# A helical minibinder for a bacterial XRE family transcriptional regulator

The surface that the binder covered on this bacterial XRE family transcriptional regulator was built from helices and their adjoining loops. It combined a nonpolar patch of methionine, leucine, proline, phenylalanine and isoleucine with several acidic and basic side chains.

Target sequence: MGDLPGKGHDDERQGKIPARPMRNRLKVLRAERDWSQQDLADRLEVSRQSVNAIETGKYDPSLPLAFRIADLFDMAIEEIFLRGE

Starting binder, 93 residues: SRSARAELQEAWRRFQRLLRRLANSSGDEATQSALMSAFQLLLSMRQEGPGPGDEREFRQLISRFPPEEREEFMSVYRSIRERLRRRRARRAQ

Predicted complex (target, then binder):
Amino acid sequence: MGDLPGKGHDDERQGKIPARPMRNRLKVLRAERDWSQQDLADRLEVSRQSVNAIETGKYDPSLPLAFRIADLFDMAIEEIFLRGE
Amino acid sequence: SRSARAELQEAWRRFQRLLRRLANSSGDEATQSALMSAFQLLLSMRQEGPGPGDEREFRQLISRFPPEEREEFMSVYRSIRERLRRRRARRAQ
């Protein structure tokens, strides 16, 4: 499956098109521990909305948050955050 | 092969230490954005190999970092790039 240039749509607004966020394993990792999004948010000291946005690929976390996530799960950051397609 | 893989992992761990150190010491949004972009660039290089323009892009990303940080980031960038080029050459044989 190649990377499709769907971003070639002719939208004259030319506003910033968000970079494609990295894929991540947060949903799987929290589900393995029987944690809700709120449970994960509490442990990371962020909002549930932030957890949801990261999990669904709306936004990447900041690097400090990404490292806190890696520390929380005791995994290397590149094992959790993967290059998007 | 084992030594080459270990050397790449060590360079990658050094890169992550630099990222972590500067990310945790800087509150500047532009620096945080540049750090994330630098991470994504090297992750892409590691997964897909170095591409043309990667060094120029990396230099632009780190240009706002403190001078001593820039030198450390460039040192680790070059180390990772060299390891990846050697890996590619071995796989082509």

All structures and binding outcomes described here came from computation, and none was measured.

At the start, the binder's first helix laid Gln16, Leu19 and Arg20 against target Phe67, while its Trp12 and Gln16 hydrogen-bonded to target Glu78. The second helix set Met36, Phe39, Gln40 and Leu43 against target Met22. Each round made two swaps in the parent, the best design so far, and only a variant that improved on the parent replaced it.

## Round 1: Arg20Gln and Leu35Gln

Arg20Gln with Leu35Gln gave a much poorer predicted binder. Binder Arg20 had rested on target Phe67 and formed a salt bridge with target Asp71, while Leu35 grazed target Leu63. The variant could not be placed reliably. Neutral glutamine cannot form that bridge, which may explain part of the loss.

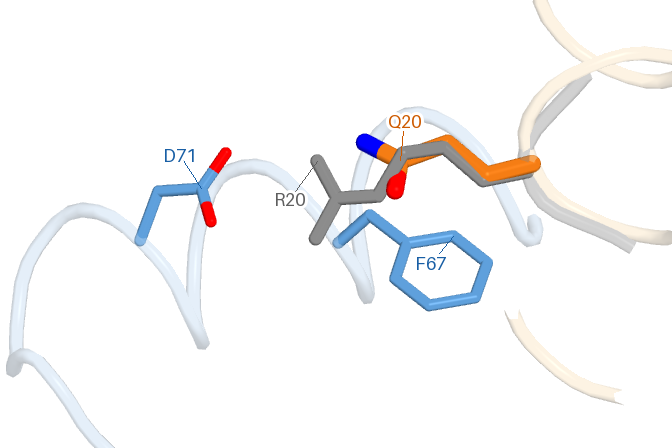
Arg20Gln near target Phe67 and Asp71, with the old side chain in gray, the new one in orange and target residues in blue. Here and below, any dashes link polar atoms that lie close in one sampled model; the text counts only contacts that most of the models share.

## Round 2: Leu43Phe and Ser44Ala

The second-helix swaps Leu43Phe and Ser44Ala brought a predicted loss. Leu43 had lain against target Met22 and Leu82, and Ser44 against target Arg83. No dependable structure emerged, but a rigid ring may have fitted poorly where leucine had sat.

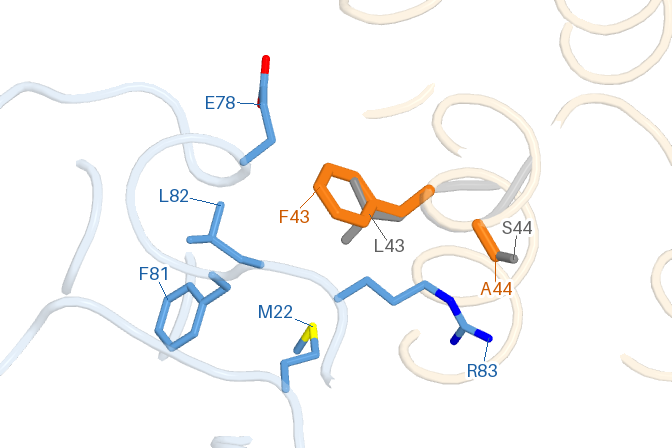
Leu43Phe and Ser44Ala beside target Met22, Leu82 and Arg83.

## Round 3: Leu35Ile and Ser44Glu

With Leu35Ile and Ser44Glu, the design was expected to be a far weaker binder. Glutamate might have seemed a good partner for target Arg83, which Ser44 had touched, and Leu35 had been marginal to the interface. The variant's position was uncertain, and the old contacts did not explain the result.

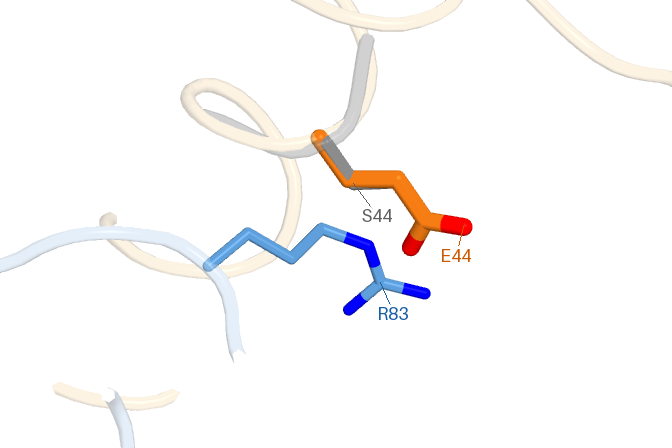
Ser44Glu next to target Arg83.

## Round 4: Asn24Tyr and Gln32Met

Asn24Tyr and Gln32Met produced a large predicted loss. The original residues, one on each helix, had only brushed target Pro64, and the variant found no clear placement. Both swaps replaced polar amides with more hydrophobic groups, but such faint contacts offered little explanation.

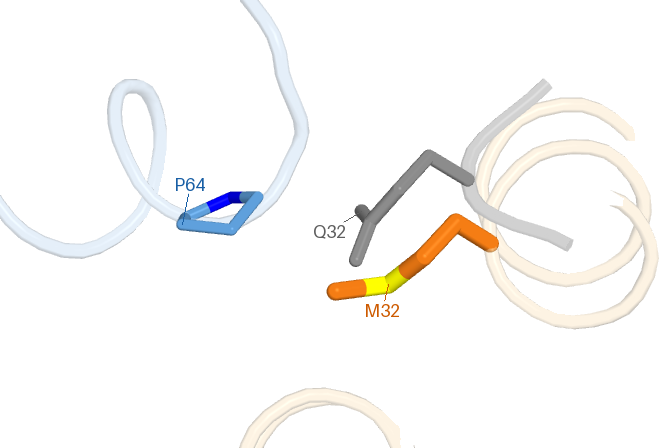
Gln32Met near target Pro64.

## Round 5: Gln40Phe and Leu43His

Combining Gln40Phe with Leu43His made a far poorer predicted binder. Both positions had touched target Met22, and Gln40 had hydrogen-bonded to target Asp60. Phenylalanine cannot make that bond, and histidine brings polarity to a nonpolar contact. Either could have mattered, though the new complex was too uncertain to tell.

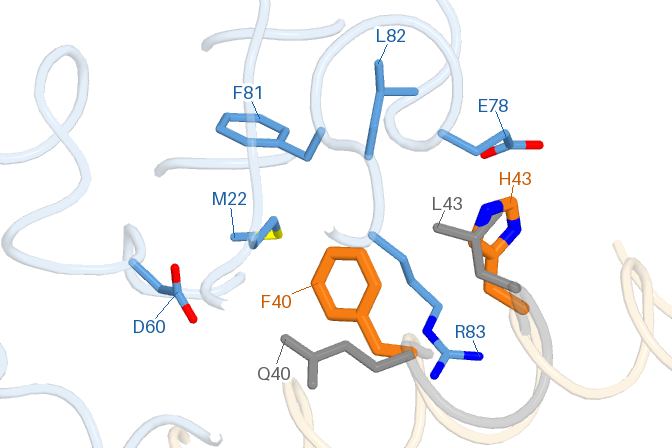
Gln40Phe and Leu43His with target Met22, Asp60 and Leu82.

## Round 6: Gln32Phe and Glu48Arg

Gln32Phe and Glu48Arg led to a steep predicted loss, with no reliable pose. From the second helix, Gln32 had lightly touched target Pro64, and Glu48 target Arg83. Reversing the charge near that arginine may have caused repulsion, although the added ring could also have contributed.

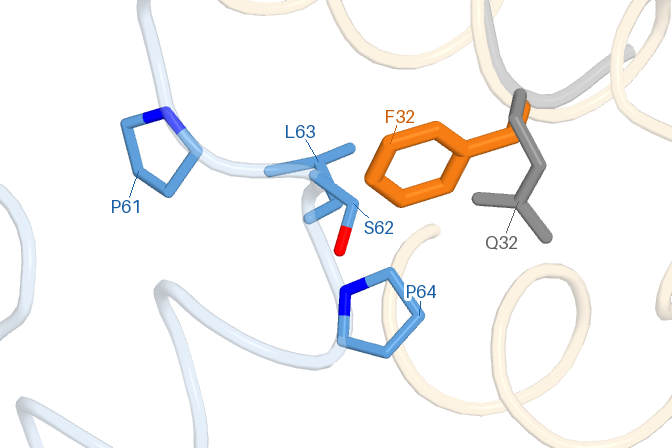
Gln32Phe beside target Pro61, Ser62, Leu63 and Pro64.

## Round 7: Gln16Thr and Arg20Lys

The variant carrying Gln16Thr and Arg20Lys was expected to be a much stronger binder and became the parent. Thr16 stayed against target Phe67 and Ile77 but gave up the hydrogen bond to target Glu78. Lys20 preserved both the packing on target Phe67 and the bridge to target Asp71. Target Leu63 now met binder Ala23 instead of Leu19. The shorter side chains may have let the first helix settle better, but neither swap was tested alone.

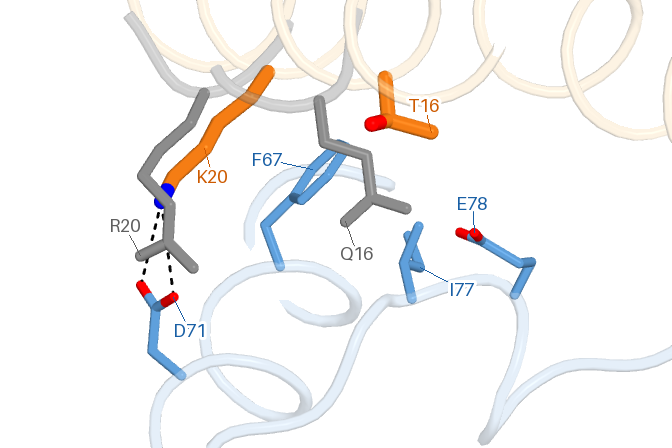
Gln16Thr and Arg20Lys with target Phe67, Asp71, Ile77 and Glu78.

## Round 8: Trp12His and Glu48Asp

Trp12His plus Glu48Asp yielded a poorer predicted binder. Tryptophan had both leaned on and hydrogen-bonded to target Glu78, which histidine scarcely reached. Asp48 kept the parent's salt bridge to target Arg83 but lost the accompanying packing, and binder Ala23 came away from target Leu63. Thinner packing overall was a plausible cause.

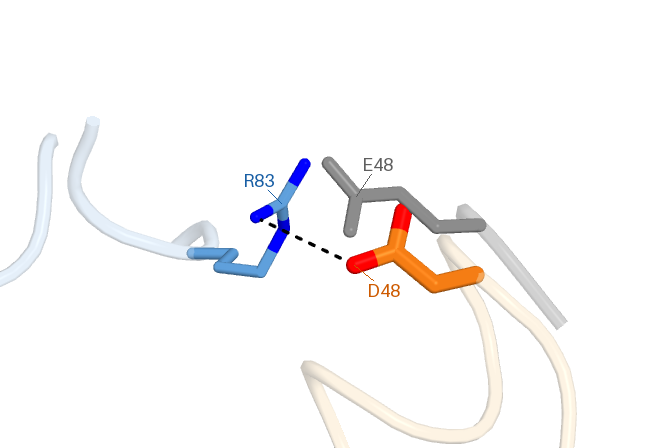
Glu48Asp beside target Arg83.

## Round 9: Phe39Trp and Leu43Tyr

Phe39Trp and Leu43Tyr caused a large predicted loss. Phe39 had sat on target Met22 and Ile77, with Leu43 in loose contact nearby. Enlarging both side chains may have crowded this face of the second helix, though no trustworthy structure was available to show it.

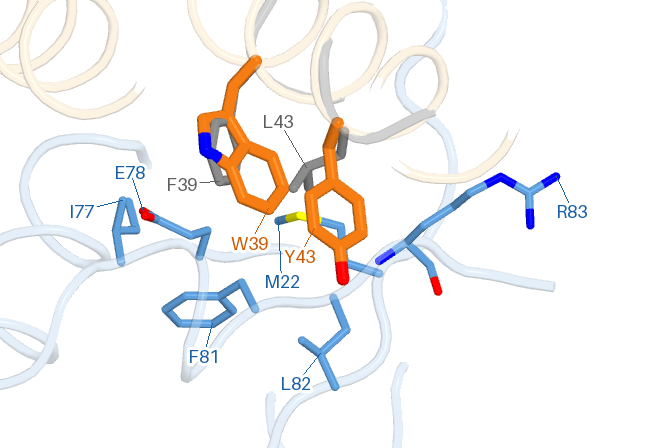
Phe39Trp and Leu43Tyr near target Met22, Ile77, Phe81 and Leu82.

## Round 10: Ala23Met and Leu43Met

After Ala23Met and Leu43Met, the design was expected to be a much weaker binder. Ala23 had nestled against target Leu63 and Pro64, and the new contacts could not be assigned. Both positions stayed nonpolar, so the difficulty may have lain in methionine's long, flexible shape at either site.

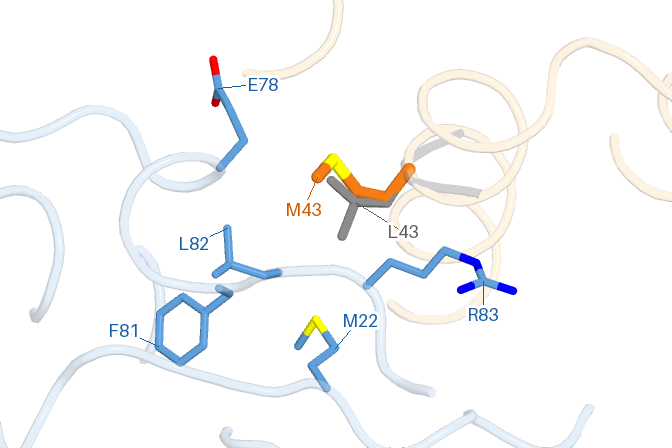
Leu43Met among target Met22, Phe81, Leu82 and Arg83.

## Round 11: Phe39Ile and Gln40Tyr

Phe39Ile together with Gln40Tyr gave a far poorer predicted binder, whose placement was unresolved. Isoleucine, branched close to the backbone, may have suited the helix or target Met22 and Ile77 less well. Tyrosine may also have been unable to reproduce glutamine's hydrogen bond to target Asp60.

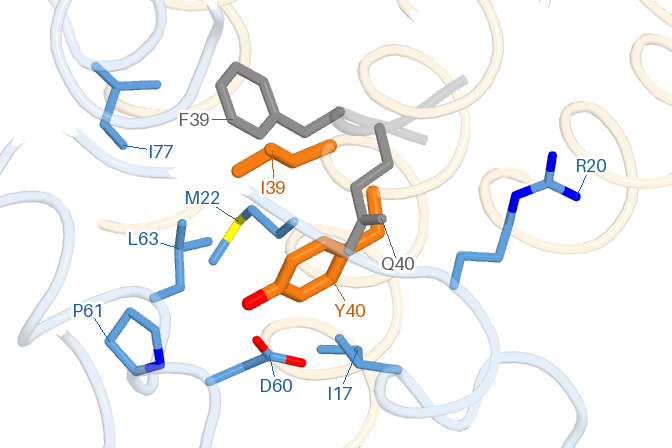
Phe39Ile and Gln40Tyr with target Met22, Asp60, Leu63 and Ile77.

## Round 12: Met36Glu and Arg46Gln

For Met36Glu and Arg46Gln, the predicted loss was large, and the binder adopted a different pose. Met36 had covered target Met22 and Leu63, whereas Glu36 met target Ser62 and Leu63, hydrogen-bonding to the latter's backbone. Gln46 touched target Leu82 in place of arginine's salt bridge to target Glu78. The new contacts apparently did not repay the lost nonpolar cover and charge pairing.

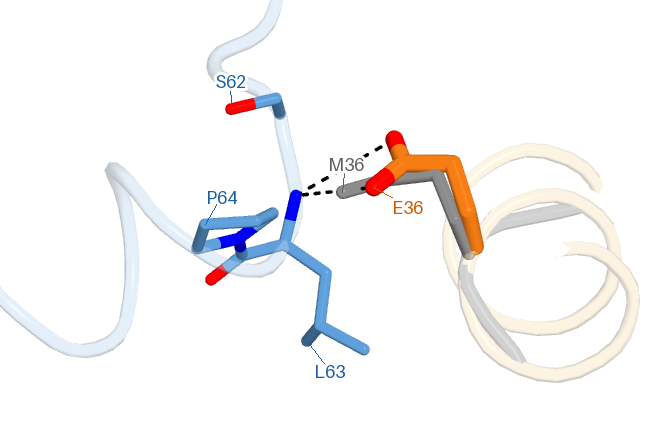
Met36Glu near target Ser62, Leu63 and Pro64.

## Round 13: Arg13His and Gln47Ala

Arg13His and Gln47Ala brought a predicted gain, and both were carried forward. His13 just reached target Glu78, where Arg13 had made no lasting contact. Ala47 still lay against target Arg83, and binder Arg46 added packing on target Glu78. Alanine favors helices and may have supplied the same contact more economically, but the swaps' effects could not be separated.

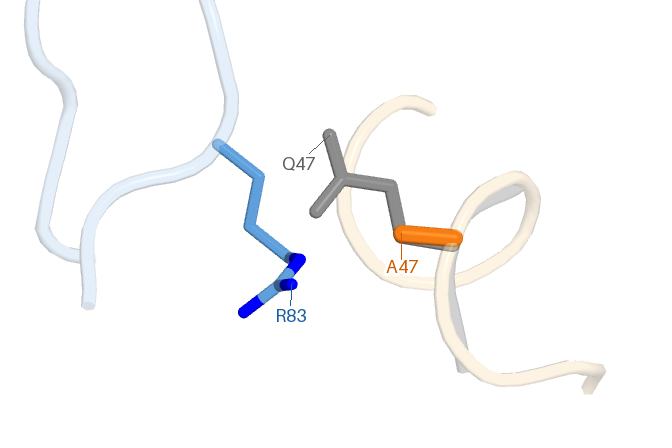
Gln47Ala next to target Arg83.

## Round 14: Leu19Pro and Leu41Arg

Leu19Pro with Leu41Arg was expected to make a far weaker binder. Leu19 had rested on target Phe67, and Leu41 on the target's own Arg20. The variant had no well-defined pose. Proline probably disturbed the first helix, and the new arginine may have been repelled by the target's.

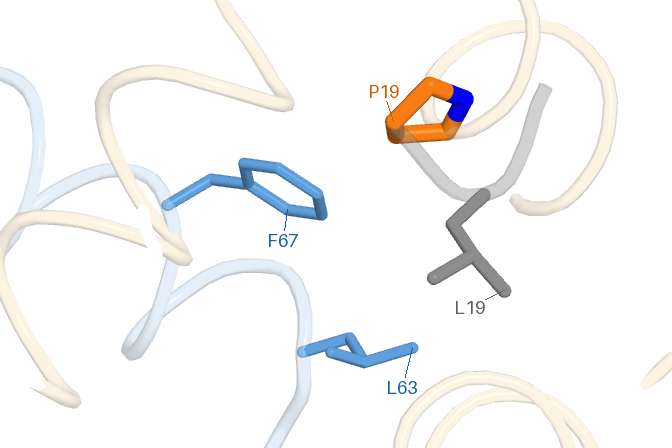
Leu19Pro beside target Leu63 and Phe67.

## Round 15: Trp12Val and Ala23Leu

Trp12Val and Ala23Leu made a better predicted binder, which became the parent. Leu23 kept alanine's contacts with target Leu63 and Pro64 and extended to target Phe67. Val12 still touched target Glu78, without tryptophan's hydrogen bond.

The binder shifted, and its His13 and Thr16 both formed hydrogen bonds to that glutamate. Thr16 left target Phe67, and Glu48 lost its bridge to target Arg83. Fuller coverage of the nonpolar patch and the new bonds may together have outweighed those losses.

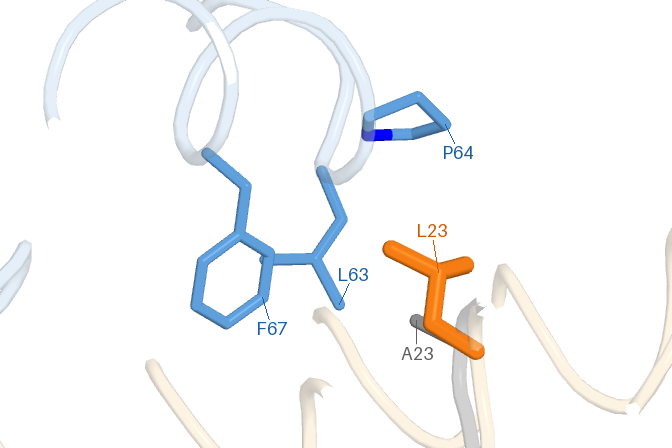
Ala23Leu with target Leu63, Pro64 and Phe67.

## Round 16: Gln9Arg and Leu22Ile

Gln9Arg and Leu22Ile left predicted binding about the same, so the parent stood. Neither first-helix position held a persistent target contact before or after. Binder Leu35 gained packing on target Leu63, and Gln40 a hydrogen bond to target Arg83, without evident benefit.

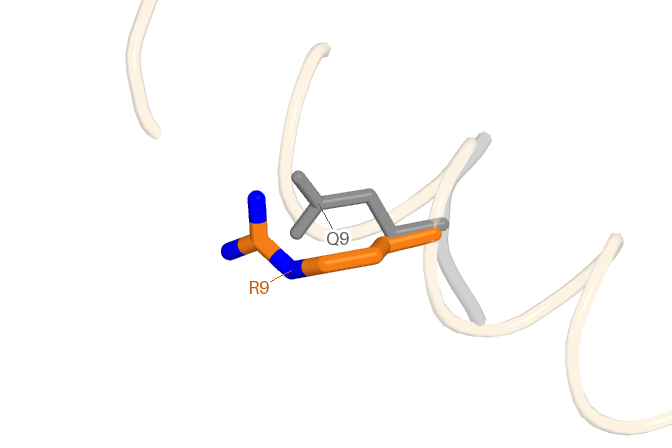
Gln9Arg, with no target residue close enough to be drawn.

## Round 17: Val12Leu and Leu41Ala

Val12Leu and Leu41Ala gave neither a clear predicted gain nor a loss, and were not kept. Leucine met target Glu78 as valine had, and binder position 41 no longer engaged the target, which probably explained the tolerance. Binder Arg46 added a hydrogen bond to the backbone of target Phe81.

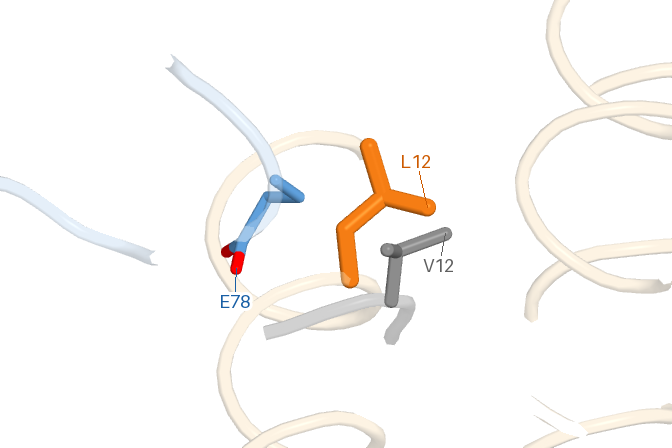
Val12Leu beside target Glu78.

## Round 18: Val12Ile and Leu35Ile

Val12Ile paired with Leu35Ile was a poorer predicted binder. Ile12 remained on target Glu78, Ile35 pressed closer to target Leu63, and His13 reached target Ala76, but Leu19 lost target Phe67. That loss may have outweighed the additions. Leu35Ile had also appeared in round 3, again with a partner swap, so its role remained unproven.

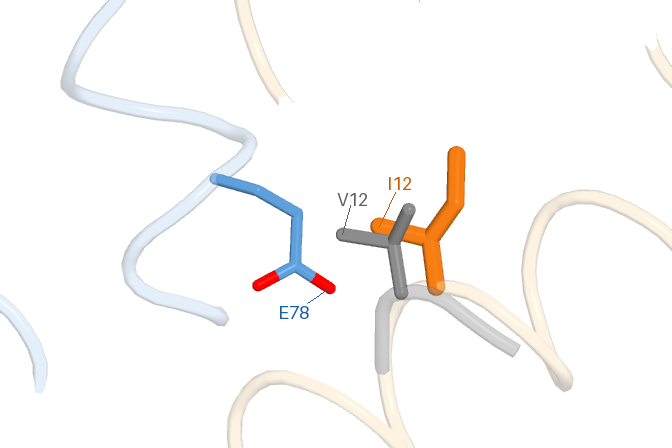
Val12Ile next to target Glu78.

## Round 19: Phe39Leu and Gln40Arg

With Phe39Leu and Gln40Arg, predicted binding was essentially unchanged, and the parent was retained. Phe39 had contacted target Met22, Ile77, Glu78 and Phe81, whereas leucine only skimmed the surface, and binder Leu43 left target Met22. Arg40 replaced the hydrogen bond to target Asp60 with a salt bridge and lay against target Met22 and Arg83, close to the latter's like charge. Binder Leu35, Met36 and Ser44 also gained contacts, so gains and losses may have cancelled.

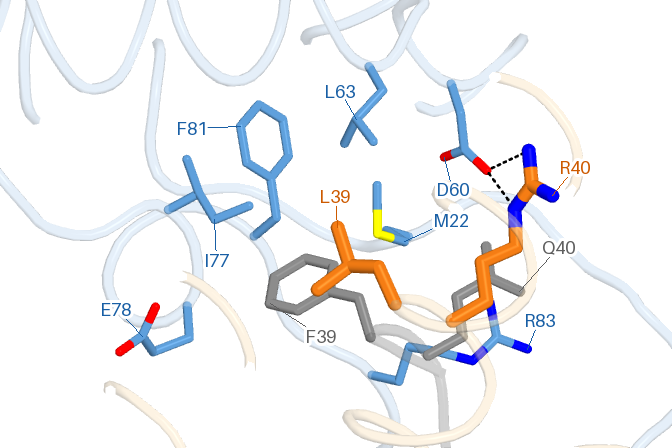
Phe39Leu and Gln40Arg with target Met22, Asp60, Ile77 and Arg83.

## The resulting design

The best design came from round 15 and was expected to be a much stronger binder than the start. It carried Trp12Val, Arg13His, Gln16Thr, Arg20Lys, Ala23Leu and Gln47Ala.

Final sequence: SRSARAELQEAVHRFTRLLKRLLNSSGDEATQSALMSAFQLLLSMRAEGPGPGDEREFRQLISRFPPEEREEFMSVYRSIRERLRRRRARRAQ

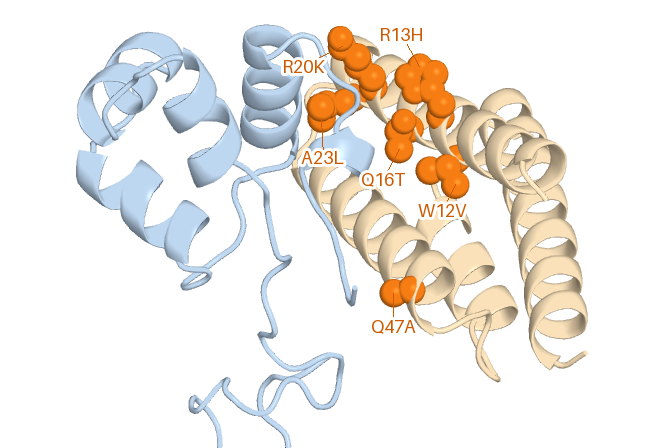
The final complex, with the target in pale blue, the binder in pale orange and side chains that differ from the start as orange spheres.

## What the target wanted from a binder

The predictions favored nonpolar cover from both helices: Leu19 and Leu23 over target Phe67, Leu23 and Met36 over target Leu63, and Met36, Phe39 and Leu43 around target Met22. They also favored polar partners for the target's acids: Lys20 for target Asp71, His13 and Thr16 for target Glu78, Arg46 for that residue's backbone, and Gln40 for target Asp60. Arginine at binder position 40 was tolerated alongside leucine at 39. Valine or leucine sufficed at binder position 12, and alanine at 47.

Because swaps came in pairs, the warnings for single positions remained inferences. Every variant that replaced binder Leu43, Leu35 or Gln32 was a poorer predicted binder. The predictions also disfavored designs with proline at binder position 19, aromatic rings at 40, tryptophan or isoleucine at 39, an acid at 36, or no positive charge at 20 or 46.